Antibody Fv designs against the 23S rRNA methyltransferase RlmH

The target was 23S rRNA (pseudouridine(1915)-N(3))-methyltransferase RlmH from Eubacteriales: MTYHIYCNQKSIRTHYAEAIAEFTKRLSAYCSTQLHCADNLSEFYLEYKANHALLWIQSGPSSYTSEEFASFINALQQQGSSTVHILIGYSTDELNALYEQLGYDTSVTFLSLTSFQLSTETIGLMCYEQLYRAYTILQGKTYHK

The starting heavy chain (HC) and light chain (LC), each numbered sequentially, were: VH: DVQLQESGPSLVKPSQTLSLTCSVTGDSVASGSWSWIRKFPGNRLEYMGYVNYKGKANYNPSLKSRISITRDTSKNQYYLDLNSVTTEDTATYYCANMFLEYWGQGTLVTVSA VL: DIVLTQSPATLSVTPGNSVSLSCRASQSIQIVLHWYQQKSHESPRLLIKFAYTLQSGIPSRFSGSGSGTDFTLSINSVETEDFGMYFCQQRKKSPLTFGGGTKLEIK

Backbone model:
């Protein structure tokens, strides 16, 4: 499994980058991750293919528990998906442009990690932690609080 | 300010072709995607179809044998042609961008002998 | 085709009170549901896109909620300018379809 995480920021602050690097190291036992920091989706359009999974991180009441998210990740693997794109902090205008560019039949999964309004880089870090937690759940390992 | 304006006949005879023009100002027809919607008597809305920024059209399957949506980027206009109309095609016709953020004022077209 | 069922067909309210309008989809459309307002003799106006996102220029008394098959448009403290027709639309699957509408009228 390869995860491309896209944050709608030109860069992230050092302490966020260091925390993400730690999770990237831990995640390397299970999957490959790559962080893309840009105020546009140009890199996404270069990397995306129609058989890849596409997750849109949204605001709102829709949420998984950590175990539901682990089940979702497992389902992607069982379906044979090899690459997942996770889009964080992009606007609904950019979502409309994505549908126009890729086609309206593009399968987009919408996910809310929290009902709080948080910075894009904080949501990015949460995404990395939740990915790591999902893999420890699937492997039957304990991830201490 | 994006503005859309429908123009065309208000009365069409059965079996004829209904032809409407949408004039766009404040944006380029060439760089966007543009749609037609109609509202029947009784407040039922129907999405008819669109033409995308590459000039490719997509139509509601219920209309696909009768509908054509085209554009003229040099005039900054796009068009609706609906063939073989019946009285059931009597409706108010709207042009709008693909995402229905900007709407024309609407034009009532009556199909009557 | 995905059928959108709006209820109630007509809703009478005294200005200043709050209301909720329902839209139910015949199958899951996730959050790909949009809300429109149409006043008498006017064109439709986009209020909310993707179930929750307020369109630029729309007053904050409007809000949306729901996902999957059940959606709600809420108007907090209805104003006299809010009376008219309200339509939901799904854009998840072609053909794009509208609900039958809810008429919001003065009590």
């Amino acid at each position: 499994m390869t995860y491309h995480i896209y944050c709608n920021q030109k860069s992230i602050r050092t302490h966020y980058a260091e925390a993400i690097a730690e999770f990237t190291k831990r995640l390397s036992a299970y999957c490959s991750t790559q962080l893309h920091c840009a105020d546009n989706l140009s890199e996404f359009y270069l990397e995306y293919k129609a058989n890849h999974a596409l997750l849109w991180i949204q605001s709102g009441p829709s949420s998984y528990t950590s175990e539901e998210f682990a089940s979702f990740i497992n389902a992607l693997q069982q379906q044979g998906s090899s690459t997942v794109h996770i889009l964080i902090g992009y606007s609904t205008d950019e979502l409309n442009a994505l549908y126009e560019q890729l086609g309206y039949d593009t399968s987009v999964t919408f996910l809310s990690l929290t009902s709080f309004q948080l910075s894009t880089e904080t949501i990015g870090l949460m995404c990395y932690e939740q990915l790591y937690r999902a893999y420890t759940i699937l492997q039957g390992k304990t991830y201490h609080k | 300010d994006v503005q859309l304006q429908e123009s065309g006949p208000s009365l069409v005879k059965p079996s004829q072709t209904l032809s409407l023009t949408c004039s766009v100002t404040g944006d380029s027809v060439a760089s966007g995607s543009w749609s037609w919607i109609r509202k029947f008597p009784g407040n039922r809305l129907e999405y008819m179809g669109y033409v995308n920024y590459k000039g490719k059209a997509n139509y509601n399957p219920s209309l696909k044998s009768r509908i054509s949506i085209t554009r003229d980027t040099s005039k900054n206009q796009y068009y609706l042609d609906l063939n073989s109309v019946t009285t059931e095609d009597t409706a108010t016709y709207y042009c709008a961008n693909m995402f229905l953020e900007y709407w024309g004022q609407g034009t009532l077209v009556t199909v009557s002998a | 085709d995905i059928v959108l069922t709006q209820s109630p067909a007509t809703l009478s309210v005294t200005p200043g009170n709050s209301v909720s309008l329902s839209c139910r989809a015949s199958q899951s459309i996730q959050i790909v549901l949009h809300w429109y307002q149409q006043k008498s003799h006017e064109s439709p106006r986009l209020l909310i896109k993707f179930a929750y996102t307020l369109q630029s220029g729309i007053p904050s008394r409007f809000s949306g909620s729901g996902s999957g098959t059940d959606f709600t448009l809420s108007i907090n403290s209805v104003e006299t300018e809010d009376f008219g027709m309200y339509f939901c639309q799904q854009r998840k699957k072609s053909p794009l379809t509208f609900g039958g509408g809810t008429k919001l009228e003065i009590k």

All structures and outcomes here were predicted by computation, and none was checked experimentally.

The first candidate, HC Gly32 to Arg in CDR-H1, was predicted to be advantageous and became the template. Like the glycine, the arginine only grazed target Glu100, although HC Met98 now packed against that residue. A positive charge near this helical glutamate may have helped, but the direct contacts explained little.

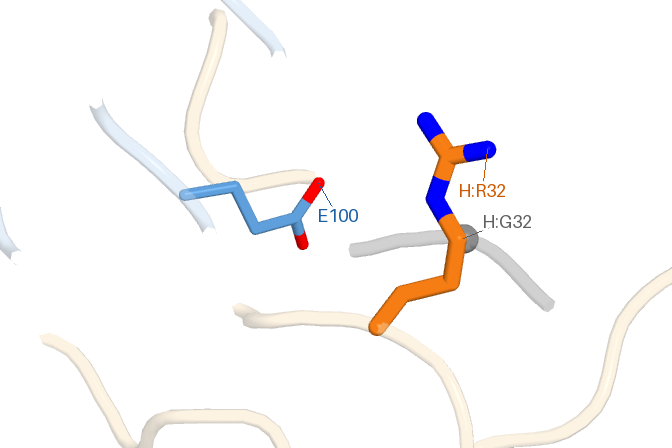
HC Gly32 to Arg near target Glu100, with the old side chain in gray, the new one in orange and target residues in blue. Only one of the repeated predictions is pictured each time, with dashes for its possible hydrogen bonds; the description keeps to bonds found in a majority of the models.

HC Phe99 to Thr in CDR-H3, combined with LC Leu96 to Val in CDR-L3, was predicted to be advantageous, and both were kept. The phenylalanine had lain against target Asn96, Glu100 and Tyr104, whereas threonine reached only Asn96. The valine retained leucine's contact with Tyr104. Nearby, HC Arg32 formed a salt bridge with Glu100, HC Tyr47 met Tyr104 and HC Met98 met target Tyr99, while HC Ser33 lost its packing and a hydrogen bond with Glu100. The smaller side chains may have let their neighbors settle closer, but neither could be credited individually.

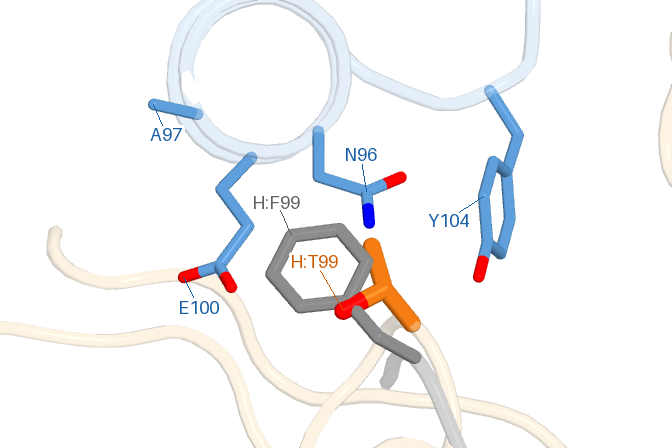
HC Phe99 to Thr, with target Asn96, Ala97, Glu100 and Tyr104.

Pairing HC Tyr53 to Glu in CDR-H2 with LC Phe50 to Asp in CDR-L2 was predicted to be severely damaging. The complex could no longer be modelled reliably. In the template, the tyrosine rested on target Gln101 and the phenylalanine covered Thr92, Leu95, Asn96 and Tyr99 on the target helix. Trading two rings for acids plausibly removed packing and brought negative charge to an already acidic surface.

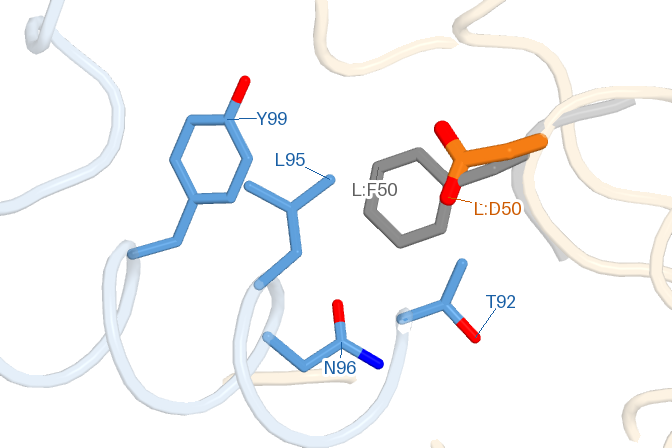
LC Phe50 to Asp, overlaid on the template's pose, with target Thr92, Leu95, Asn96 and Tyr99.

HC Thr99 to Lys was predicted to be highly damaging, leaving no dependable binding arrangement. The threonine had sat against target Asn96. Since phenylalanine had fitted here earlier, size alone was an unlikely cause, and the cost of enclosing a charged side chain seemed more plausible.

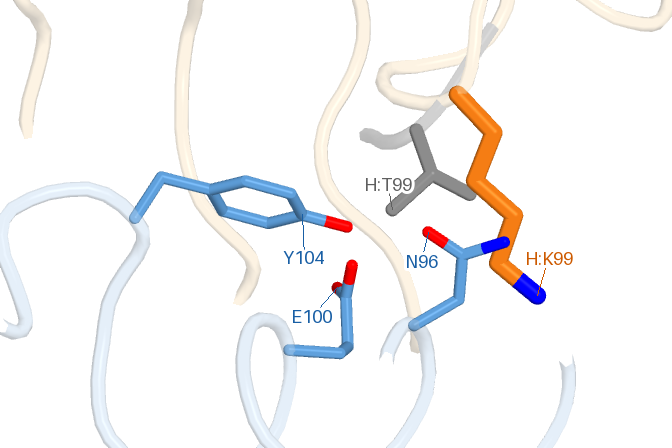
HC Thr99 to Lys, with target Asn96, Glu100 and Tyr104.

A candidate carrying HC Ser33 to Asp in CDR-H1 and HC Thr99 to Asn was predicted to be very damaging. Its placement on the target was uncertain. The serine had made a backbone hydrogen bond with target Glu100, so an aspartate there may have been repelled. This candidate alone could not separate that effect from replacing the threonine beside target Asn96.

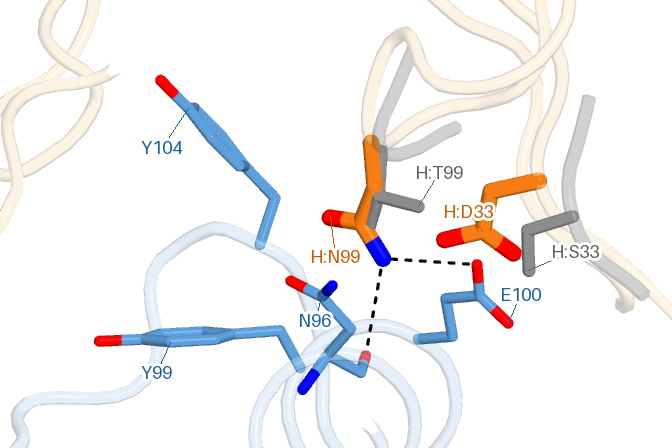
HC Thr99 to Asn and HC Ser33 to Asp, with target Asn96, Tyr99, Glu100 and Tyr104.

HC Tyr53 to Asn was predicted to be tolerated, with no clear change, and the template kept its tyrosine. Packing against target Gln101 shrank to a glancing contact. The ring therefore appeared dispensable, at least when replaced by a neutral residue.

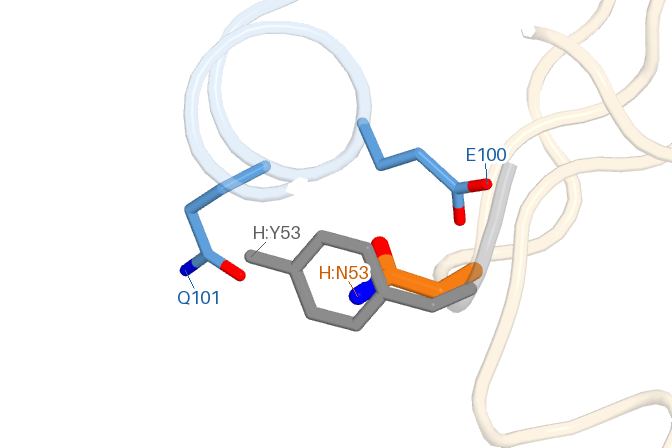
HC Tyr53 to Asn, with target Glu100 and Gln101.

Together, HC Ser33 to Lys and HC Asn97 to Asp in CDR-H3 were predicted to be strongly damaging. The lysine preserved the backbone bond to target Glu100, packed against it and added hydrogen bonds to the main chain of Glu100 and Gln101. However, the aspartate placed a negative charge beside Glu100, which the asparagine had merely brushed. HC Met98 also lost its packing on target Tyr99 and its backbone bond to Tyr104, although LC Ser94 gained a bond to Tyr104. Repulsion and a disturbed CDR-H3 may have outweighed the new bonds, but neither substitution was tested alone.

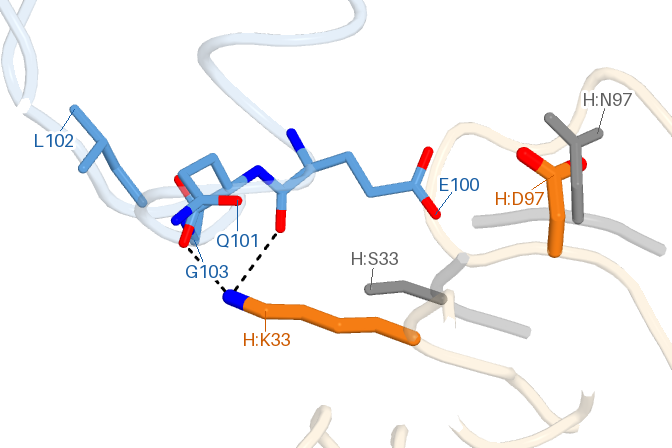
HC Ser33 to Lys and HC Asn97 to Asp, with target Glu100, Gln101, Leu102 and Gly103.

For LC Arg91 to Leu in CDR-L3, the predicted effect was damaging. The arginine had hydrogen-bonded to target Asn96 and packed against Tyr104. Leucine kept only the packing, suggesting that the polar, positively charged tip mattered.

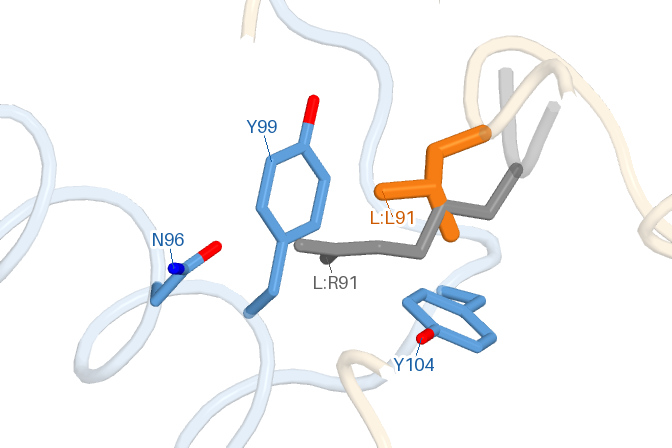
LC Arg91 to Leu, with target Asn96, Tyr99 and Tyr104.

LC Phe50 to Gly was predicted to be severely damaging, and no reliable complex emerged. Glycine had no side chain to cover target Thr92, Leu95, Asn96 and Tyr99. The ring thus looked like an anchor, and its removal could have been enough to explain the earlier candidate with aspartate here.

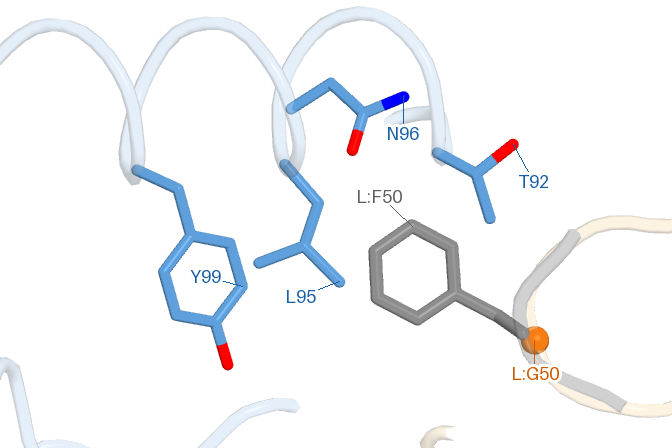
LC Phe50 to Gly, overlaid on the template's pose, with target Thr92, Leu95, Asn96 and Tyr99.

HC Met98 to Phe in CDR-H3 was predicted to be advantageous and entered the template. Phenylalanine maintained the packing on target Tyr99, Glu100 and Tyr104 and the backbone bond to Tyr104, giving up only Gly103. HC Ser33 now packed on Glu100, HC Tyr53 bonded to the main chain of target Gln101, and HC Glu101 no longer lay close to the like charge of Glu100. A rigid ring may have suited the two target tyrosines better than flexible methionine did.

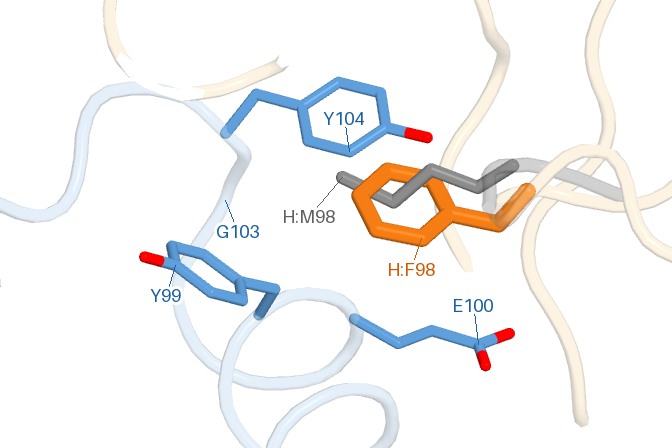
HC Met98 to Phe, with target Tyr99, Glu100, Gly103 and Tyr104.

With LC Thr53 to Asp in CDR-L2, the prediction was a tolerated substitution with little net effect, and it was not adopted. Both residues packed against target Thr92, and the aspartate added a hydrogen bond to it. That bond brought no evident benefit, perhaps because water competed for it.

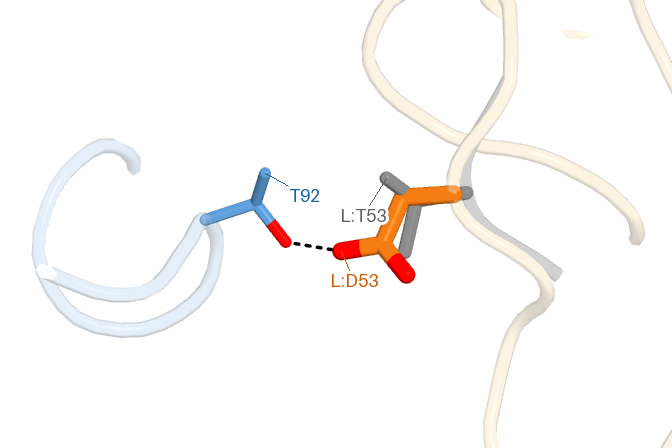
LC Thr53 to Asp, with target Thr92.

LC Arg91 to Glu was predicted to be heavily damaging. Like leucine, glutamate stayed against target Tyr104 but lost the hydrogen bond to Asn96. In addition, framework residue LC Lys49 exchanged its salt bridge with target Asp93 for contacts with Asn96, and HC Tyr53 lost its bond to Gln101. The larger penalty for reversing the charge than for removing it was consistent with a preference for positive charge here.

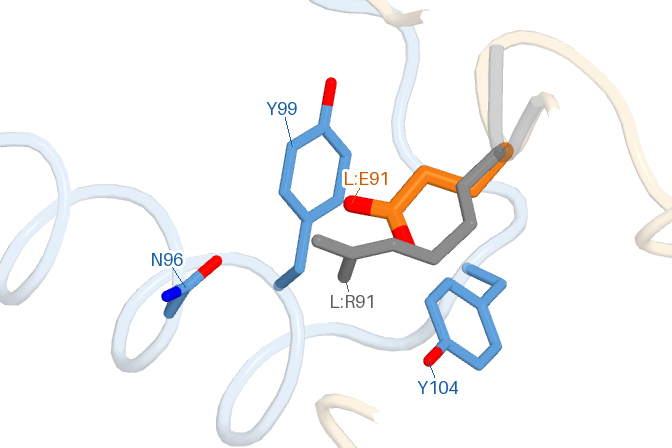
LC Arg91 to Glu, with target Asn96, Tyr99 and Tyr104.

The substitution LC Lys92 to Asn in CDR-L3 was predicted to be advantageous and was carried forward. The lysine had hydrogen-bonded to the main chain of target Val108, which the asparagine scarcely reached. LC Gln30 in CDR-L1 took over that bond. The shorter side chain may have made room for the glutamine, though this exchange did not clearly account for the gain.

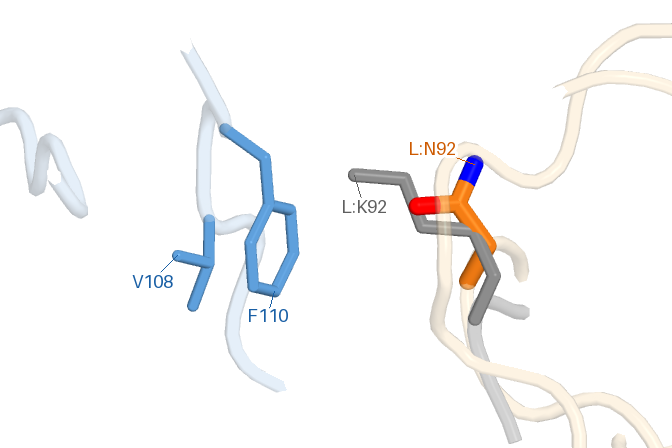
LC Lys92 to Asn, with target Val108 and Phe110.

HC Thr99 to Asn on its own was predicted to be tolerated, making little difference, so threonine stayed. In this template, threonine packed against target Asn96, Tyr99 and Glu100 and hydrogen-bonded to Glu100. Asparagine touched only Asn96 and bonded to its main chain, while HC Glu101 lost its bond to Asn96. This tolerance pointed to HC Ser33 to Asp as the likelier problem in the earlier pair, although the template had since changed.

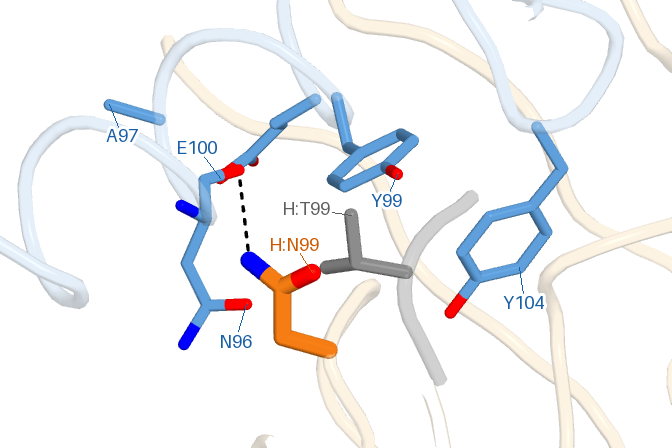
HC Thr99 to Asn, with target Asn96, Ala97, Tyr99, Glu100 and Tyr104.

The best design combined HC Arg32, Phe98 and Thr99 with LC Asn92 and Val96. It had a confidently modelled interface and was predicted to be far better than the start: VH: DVQLQESGPSLVKPSQTLSLTCSVTGDSVASRSWSWIRKFPGNRLEYMGYVNYKGKANYNPSLKSRISITRDTSKNQYYLDLNSVTTEDTATYYCANFTLEYWGQGTLVTVSA VL: DIVLTQSPATLSVTPGNSVSLSCRASQSIQIVLHWYQQKSHESPRLLIKFAYTLQSGIPSRFSGSGSGTDFTLSINSVETEDFGMYFCQQRNKSPVTFGGGTKLEIK

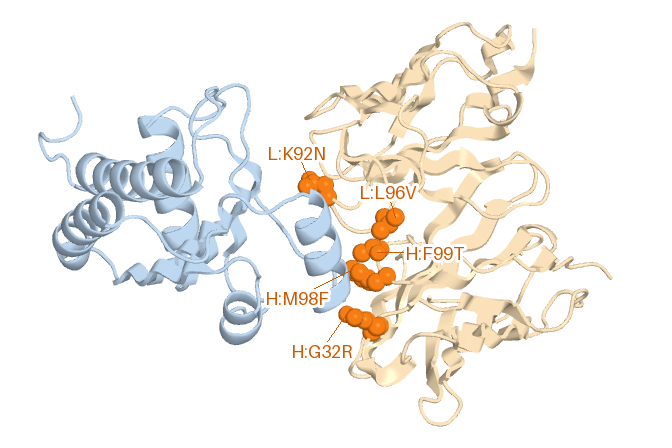
The final complex, with the target in pale blue, the binder in pale orange and side chains differing from the start as orange spheres.

Overall, the predictions favored aromatic rings at LC 50, against the target helix from Thr92 to Tyr99, and at HC 98, against target Tyr99 and Tyr104. Arginine was preferred at LC 91 and at HC 32, where it ended up hydrogen-bonded to target Gln101. Small, neutral, polar side chains suited HC 99 and LC 92. In the final model, HC Asn97 and Thr99 bonded to target Glu100, LC Lys49 paired with Asp93, and LC Gln30, Ile31 and Val32 covered Phe110 on a target strand. HC 53 accepted asparagine and LC 53 accepted aspartate. The predictions argued against removing the LC 50 ring, placing lysine at HC 99 or replacing LC Arg91 with leucine or glutamate. Less certainly, since they were tried only in pairs, acids at HC 33 and HC 97 near target Glu100 were also disfavored.